The binder covers a surface of coenzyme PQQ synthesis protein D (PqqD) made of several strands, a short helix and the loops around them. Hydrophobic side chains run across this surface, with acidic residues scattered along its edges.

The target sequence is: MSKRYKTAGPDIVHEKFGDDLVVLNLASGQYFGLNTTGATLWEALIAGHSAAQIGADADTSTTAQAFADHLQNLNLIEIDESVADGAAYTQISLNEVPVIEVYDDLADLIVADPIHDVDAEAGWPKAPAEQS

The starting design, a helical minibinder of 90 residues, is: MSLKEKFKELEKIFKKQKKEILKEYKKYGLDTKEAEKQFEEYYKYIEKIFKEYEKSKNKKEKYVLFLLAYVAALRIVKYFMKELIKKIKQ

Folding the sequences together gives this model.
Amino acid sequence: MSKRYKTAGPDIVHEKFGDDLVVLNLASGQYFGLNTTGATLWEALIAGHSAAQIGADADTSTTAQAFADHLQNLNLIEIDESVADGAAYTQISLNEVPVIEVYDDLADLIVADPIHDVDAEAGWPKAPAEQS
Amino acid sequence: MSLKEKFKELEKIFKKQKKEILKEYKKYGLDTKEAEKQFEEYYKYIEKIFKEYEKSKNKKEKYVLFLLAYVAALRIVKYFMKELIKKIKQ
């Protein structure tokens, strides 16, 4: 049975800036930089694709699974049992080792959130009140 | 648009959203004094982030600082909109 993933929770925020993917853990104060190969795997994994589904060959699938395990150990992704098997993915072969670098030099700034009880709702609220 | 220009635009939008949210708070009888205090705390936080951004020589650190500022701005606006919606719904 192939493992499928989602981000570990609402405190895991990620964004791509050009070819660079950064990940921010608002709870821990750590931030992360992924190389291009790591970013490709990250995006496929959080879209719900298993390592077996991603790899065009066994070596790539094994590398993708090892990377997913590493991301899970970093508390960035978690197993998502709600994702149905059989979703199509254009398989890839990897030429480079995926890399994720961990940084904590901004931890005090990152965890200095003035508001305690921020709900983890998706998107902007659509209030009926006037906006302009 | 450069990342620095995006930062300035974010700050401008945040100030505008603060004004509009406080107007709606007043209209619906919510505590504008507490809201203003919380907006001021978040503005100071975002300003600290921007100062770290300006000091930074690391490209990935600059991206993270922008992302942090953007998320902070979204979280405070979302918080106040949620409080406003609760008041309207009773």
């Amino acid at each position: 049975m192939s493992k499928r993933y989602k981000t570990a929770g609402p405190d895991i925020v990620h964004e791509k800036f050009g070819d660079d993917l950064v990940v921010l853990n608002l709870a821990s104060g750590q931030y992360f930089g992924l190389n291009t190969t790591g970013a490709t795997l990250w995006e496929a994994l959080i879209a719900g694709h298993s390592a077996a589904q991603i790899g065009a060959d066994a070596d790539t699938s094994t590398t993708a699974q090892a990377f997913a395990d590493h991301l899970q150990n970093l508390n960035l992704i978690e197993i998502d049992e709600s994702v149905a098997d059989g979703a199509a993915y254009t398989q890839i072969s990897l030429n480079e080792v995926p890399v994720i670098e961990v940084y904590d030099d901004l931890a005090d700034l990152i965890v200095a959130d003035p508001i305690h009880d921020v709900d983890a709702e998706a998107g902007w609220p659509k209030a009926p009140a006037e906006q302009s | 648009m450069s990342l620095k220009e995006k930062f300035k635009e974010l700050e401008k939008i945040f100030k505008k959203q603060k004004k509009e949210i406080l107007k709606e708070y007043k209209k619906y009888g919510l505590d504008t004094k507490e809201a203003e205090k919380q907006f001021e705390e978040y503005y100071k936080y975002i300003e600290k982030i921007f100062k770290e951004y300006e000091k930074s020589k690391n490209k990935k650190e600059k991206y993270v600082l922008f992302l942090l500022a953007y998320v902070a701005a979204l979280r405070i606006v979302k918080y106040f909109m949620k409080e406003l919606i609760k008041k309207i719904k009773q």

Every structure and every change in binding described here comes from computation, not from experiment.

At the start, the binder's third helix lays Y63, V64, L67 and L68 across the target's strands, while its second helix gathers Y45, K48, I49 and E52 around target L109. Each step makes swaps in the parent, meaning the best binder so far.

What happens with L to N at position 65 and V to A at position 77? Predicted binding is far weaker. In the parent, binder L65 rests against target L106, while V77 has no lasting contact. The variant cannot be placed reliably on the target, so its contacts are unknown. A polar asparagine may suit that leucine poorly, or either swap may loosen the binder's fold.

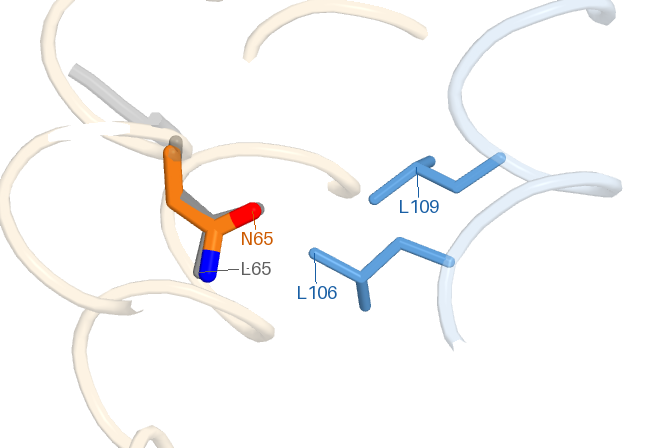
L to N at position 65, overlaid on the parent's pose near target L106 and L109, with the old side chain gray, the new one orange and target residues blue. Only one of the repeated predictions is pictured each time, with dashes for its possible hydrogen bonds; the discussion ignores those that don't recur across predictions.

How does the binder fare with K to R at position 48 and E to R at position 61? Predicted binding is stronger, and this design becomes the parent. Binder position 48 lies against target L109 either way. At position 61, a glutamate close to the negative charge of target D105 gives way to an arginine that forms a salt bridge with it and still touches L106. Binder R75 also gains contact with target I115. Turning repulsion into attraction is the likeliest explanation, though the swaps are not tested separately.

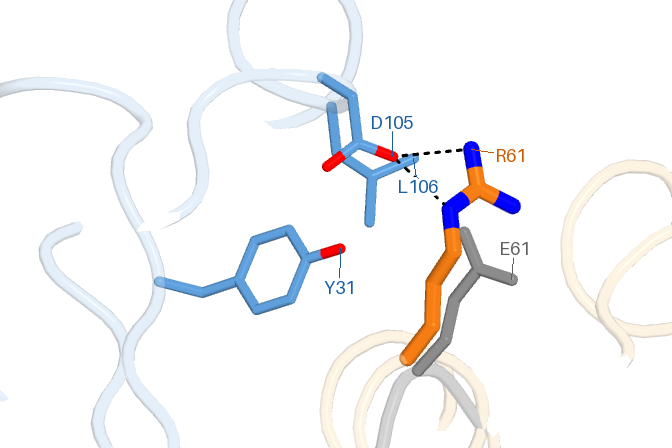
E to R at position 61, with target Y31, D105 and L106.

What about Y to H at position 63 with L to Y at position 67? The pair weakens predicted binding. The binder's new Y67 adds contact with target F17 and a hydrogen bond to the backbone of H14. The smaller H63, however, keeps target F17 while letting go of D20 and V22, and binder K59 loses its salt bridge to D20. Those losses may outweigh the gains.

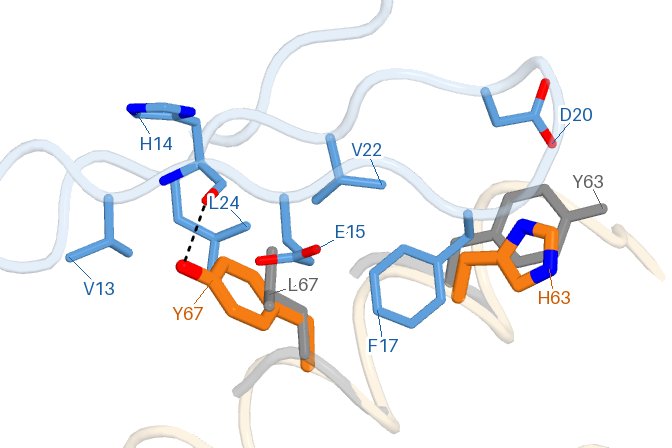
L to Y at position 67 and Y to H at position 63, with target H14, F17, D20 and V22 among their neighbors.

What comes of L to F at position 3 and R to Y at position 61? Binding is predicted to be weaker. Binder Y61 still meets target L106 but cannot form the salt bridge with D105, and position 3 loses its faint touch on target F17. The whole binder also shifts, bringing its first helix against target W124, so the lost charge may be only part of the cause.

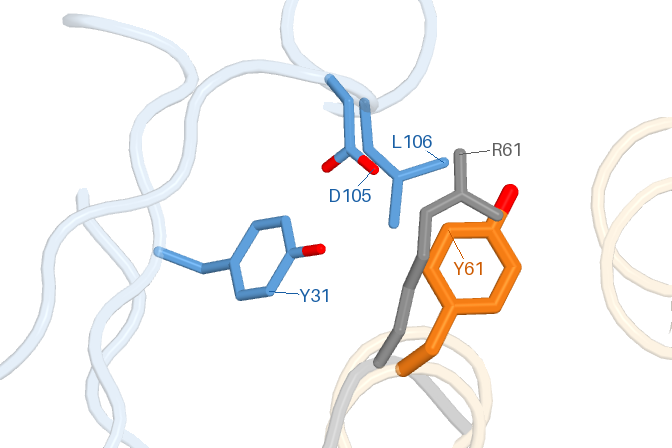
R to Y at position 61, with target Y31, D105 and L106.

Where do L to M at position 68 and A to Y at position 72 lead? They lead to weaker predicted binding. Binder M68 keeps the leucine's contacts with target L24, L109 and I110, and Y72 presses on target D113, which the alanine only grazed. Meanwhile, binder Y45 loses its hydrogen bond to the backbone of target I110, perhaps a sign that the new shapes disturb the local fit.

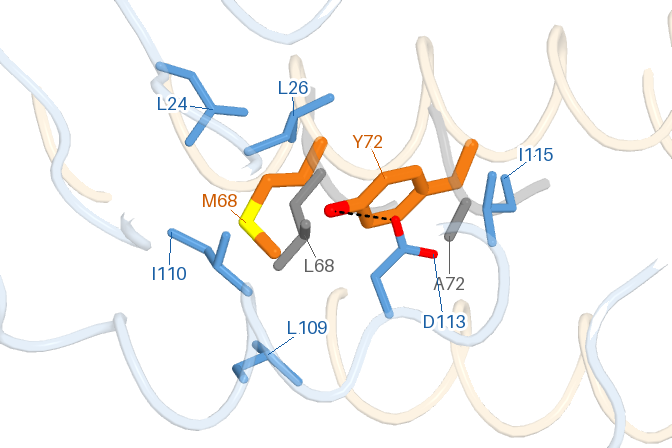
L to M at position 68 and A to Y at position 72, with target L24, L109, I110 and D113 among their neighbors.

What is the effect of R to W at position 48 and A to N at position 72? Predicted binding is about the same, and the parent stays. Binder W48 touches target A112 as well as L109, while N72 only brushes target P114. The bond from binder Y45 to target I110 disappears here too, so losing it is either tolerable or offset by the tryptophan's wider contact.

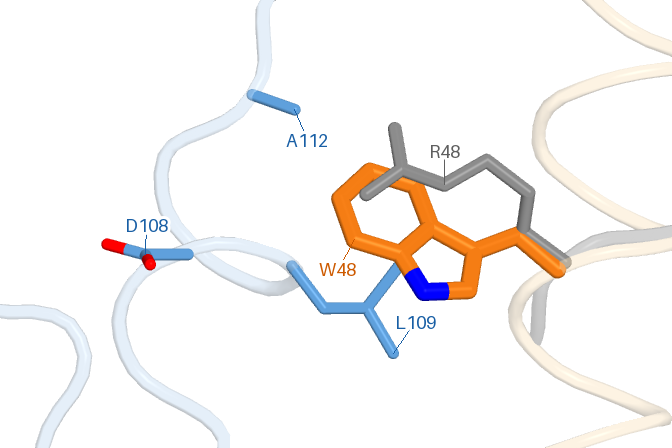
R to W at position 48, with target D108, L109 and A112.

How about E to Y at position 41 with R to H at position 61? Predicted binding comes out weaker. Binder Y41 reaches target P114 and W124, and H61 hydrogen bonds to target Y31 and D105. Histidine is mostly uncharged, though, and these bonds may not replace the arginine's salt bridge. Binder K60 and V64 also slip off target V22.

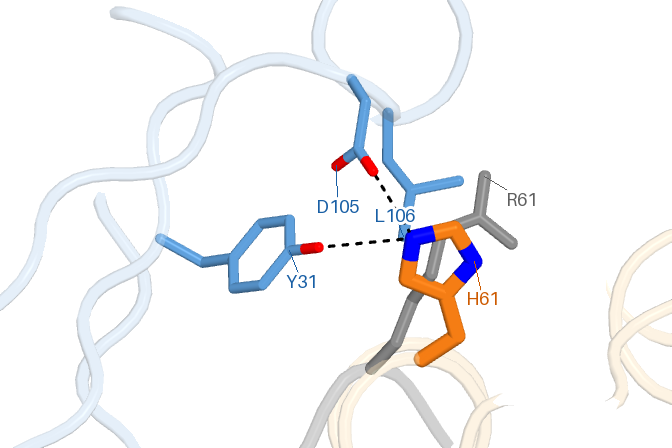
R to H at position 61, with target Y31, D105 and L106.

What follows from Y to F at position 45 and L to F at position 67? The result is weaker predicted binding. In the parent, binder Y45 hydrogen bonds to the target backbone at L109, I110 and D113. Phenylalanine keeps the ring contacts but, lacking the hydroxyl, makes none of those bonds, which is a plausible cost. Binder F67 adds contact with target F17, yet its neighbors Y63 and L68 lose target V22 and L24, respectively, so it may contribute as well.

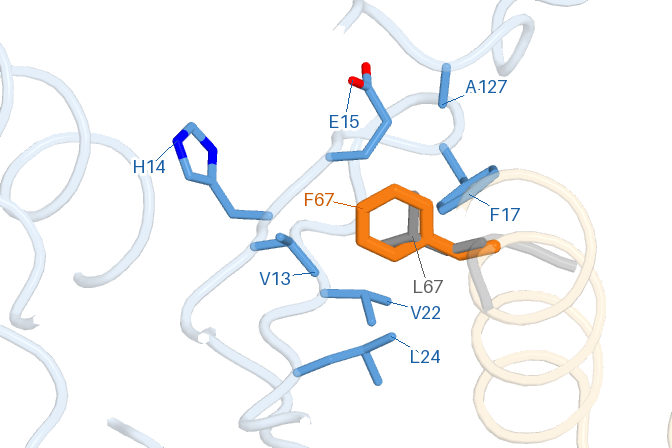
L to F at position 67, with target residues including V13, H14, E15, F17 and L24.

What do K to I at position 60 and Y to R at position 63 do? They leave predicted binding essentially unchanged, and neither is carried forward. Binder I60 keeps target G33 and trades V22 for Y31 and Y103. Binder R63 holds on to target F17 and V22 while forming a salt bridge with D20. Arginine's long chain may stand in for the ring, although opposing effects of the swaps could also cancel.

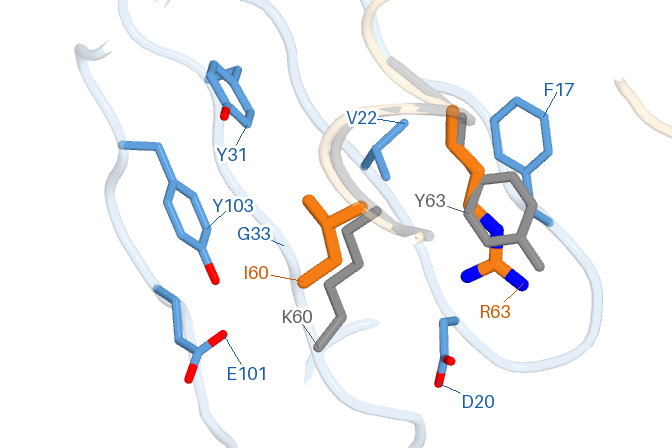
K to I at position 60 and Y to R at position 63, with target residues including F17, D20, V22, Y31 and Y103.

How does R to Y at position 61 fare alongside K to Y at position 82? Predicted binding is much weaker. The salt bridge to target D105 is gone, binder K59 loses its own to target D20, and binder K60 leaves target V22 and G33. Position 82 gives up only a marginal contact with target E121. The damage seems to center on the start of the third helix, though it cannot be assigned to one swap.

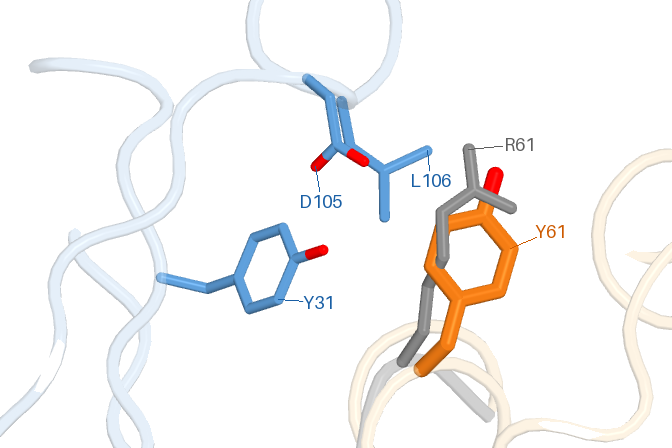
R to Y at position 61, beside target Y31, D105 and L106.

What happens with L to P at position 3 and R to E at position 61? Predicted binding weakens. Binder E61 again puts a negative charge beside target D105, and binder R75 loses target I115. Since binder R48 is still present, this fits the idea that R61 drove the earlier gain. Proline can disturb a helix, however, so the comparison is not clean.

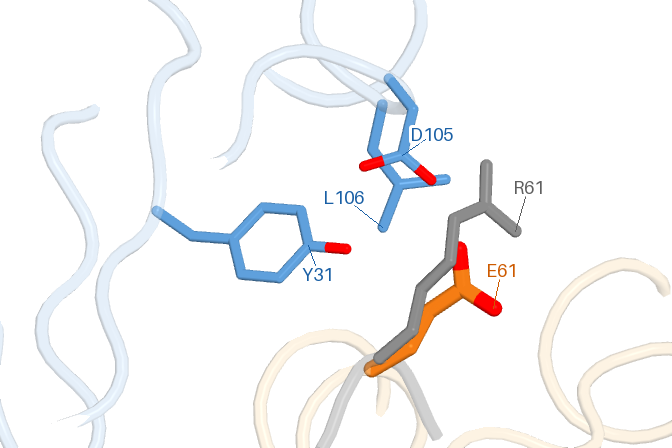
R to E at position 61, with target Y31, D105 and L106.

What about L to V at position 74 with Y to I at position 79? Predicted binding holds roughly level, so the parent is kept. Binder position 74 has no stable contact in either form. At position 79, isoleucine keeps target V118 and exchanges I115 for W124, suggesting that this loop accepts more than one hydrophobic shape.

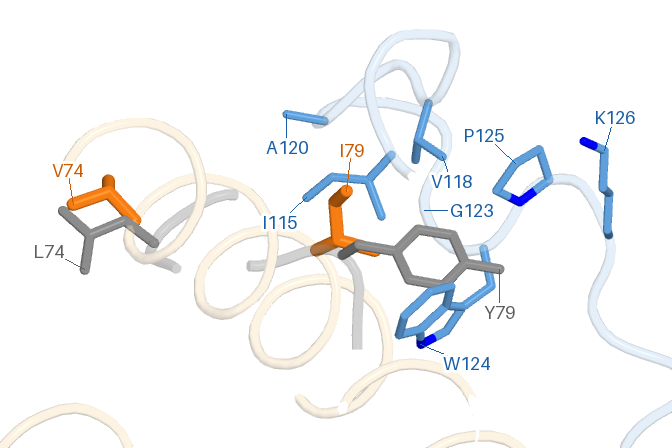
Y to I at position 79 and L to V at position 74, with target residues including I115, V118 and W124.

Where do Y to W at position 45 and L to M at position 65 take the design? Its predicted binding is weaker. Binder W45 retains a backbone hydrogen bond only to target L109 and no longer nestles against that residue. Binder M65 keeps target L106 and adds L109. The larger ring at position 45 probably cannot reproduce the tyrosine's bonding geometry.

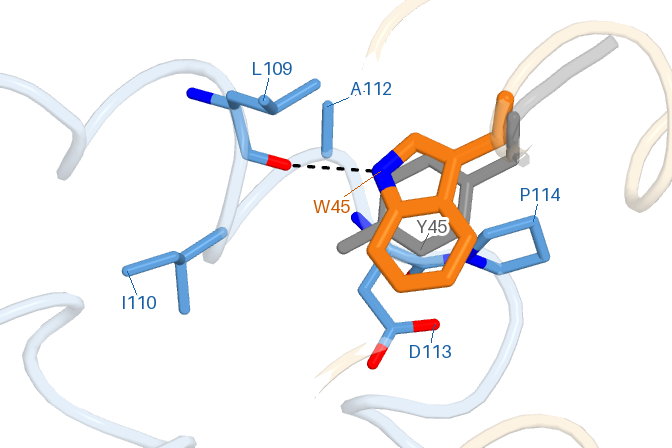
Y to W at position 45, with target L109, I110, A112, D113 and P114.

What comes of I to F at position 49 and A to Q at position 72? Binding is predicted to be far weaker. The swapped residues show little change, with F49 still on target L109 and Q72 just skimming target D113. But binder Y45 loses its packing against target L109 and its hydrogen bonds to the L109 and I110 backbone. Added bulk from either swap may push the tyrosine out of place.

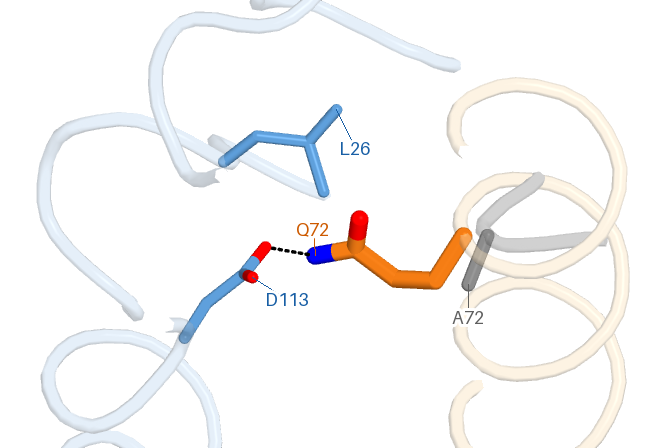
A to Q at position 72, with target L26 and D113.

How does the binder respond to Y to L at position 63 and V to W at position 64? Predicted binding is weaker than the parent's. Binder L63 keeps the tyrosine's partners, and W64 spreads across the target's strands, hydrogen bonding to the backbone of F32. Yet binder K59 loses its salt bridge to target D20, and K60 loses target V22 and G33. The tryptophan may win its contacts at its neighbors' expense.

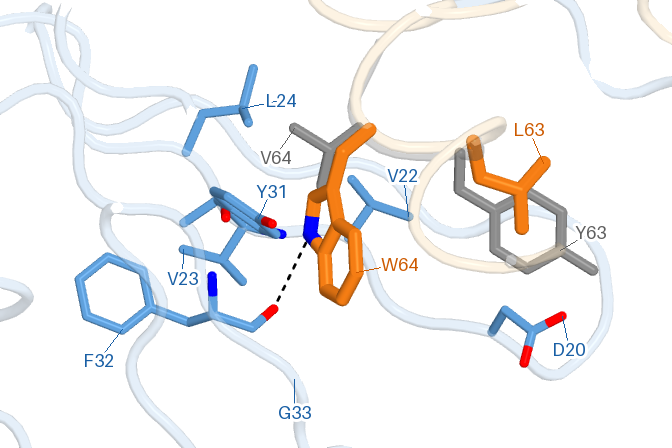
V to W at position 64 and Y to L at position 63, with target residues including D20, V22, Y31, F32 and G33.

What is the effect of Y to Q at position 42 and K to R at position 86? Predicted binding is stronger, and both swaps are kept. Binder Y42 had no settled contact, whereas Q42 hydrogen bonds to target D113 and lies against I115. Binder E52 also gains target L106, and binder V71 gains target L26. Position 86 makes no lasting contact before or after, so the flexible, polar glutamine is the likelier contributor, though it is never tried alone.

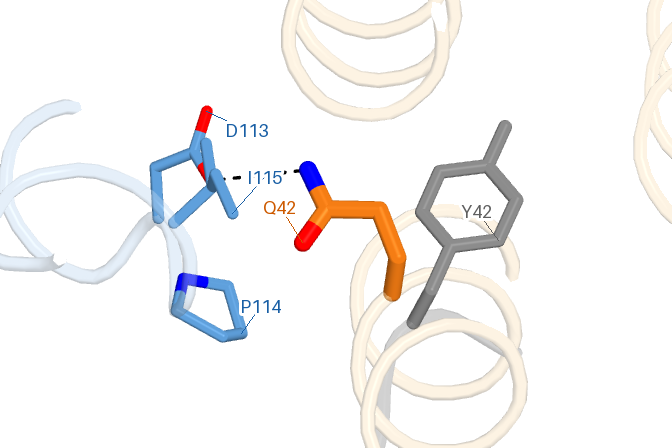
Y to Q at position 42, with target D113, P114 and I115.

This design is the best overall, with far stronger predicted binding than the start and a confidently modelled interface. It carries Q42, R48, R61 and R86, and its sequence is: MSLKEKFKELEKIFKKQKKEILKEYKKYGLDTKEAEKQFEEQYKYIERIFKEYEKSKNKKRKYVLFLLAYVAALRIVKYFMKELIRKIKQ

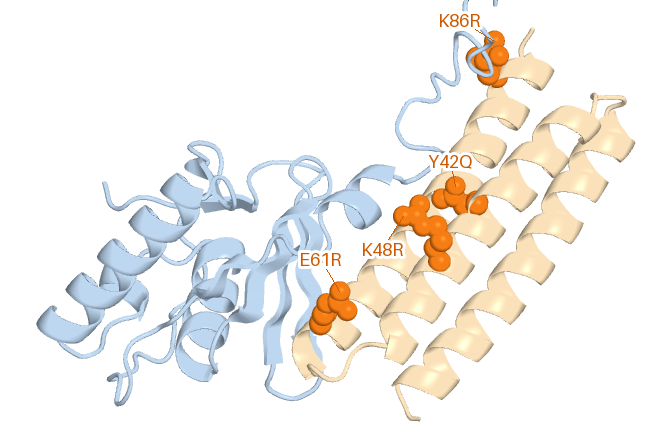
The final complex, with the target pale blue, the binder pale orange and the side chains that differ from the start as orange spheres.

For this target, the predictions favor a hydrophobic center with well-placed polar partners around it. Binder V64, L67, L68 and V71 cover the target's strands, while I49 and L65 meet target L109 and L106. Aliphatic side chains of modest size appear to suit these positions. At binder position 45 the preference is for tyrosine, whose ring and hydroxyl together engage the short target helix and the loop after it.

The target's acidic residues appear to call for positive charges or hydrogen bond donors: binder R61 for target D105, binder K59 for target D20, binder R75 for target D11 and D113, and binder Q42 for target D113. Binder positions 48, 60 and 79 look more permissive, and position 63 seems to accept arginine as well as tyrosine.

Because the swaps come in pairs, the cautions are inferences too. The predictions disfavor removing the positive charge at binder position 61, putting a polar residue at 65, replacing Y45, or adding large rings at 49, 64, 67 or 72. A bigger side chain often touches more of the target, but predicted binding tends to weaken when that disturbs the salt bridges and backbone hydrogen bonds already in place.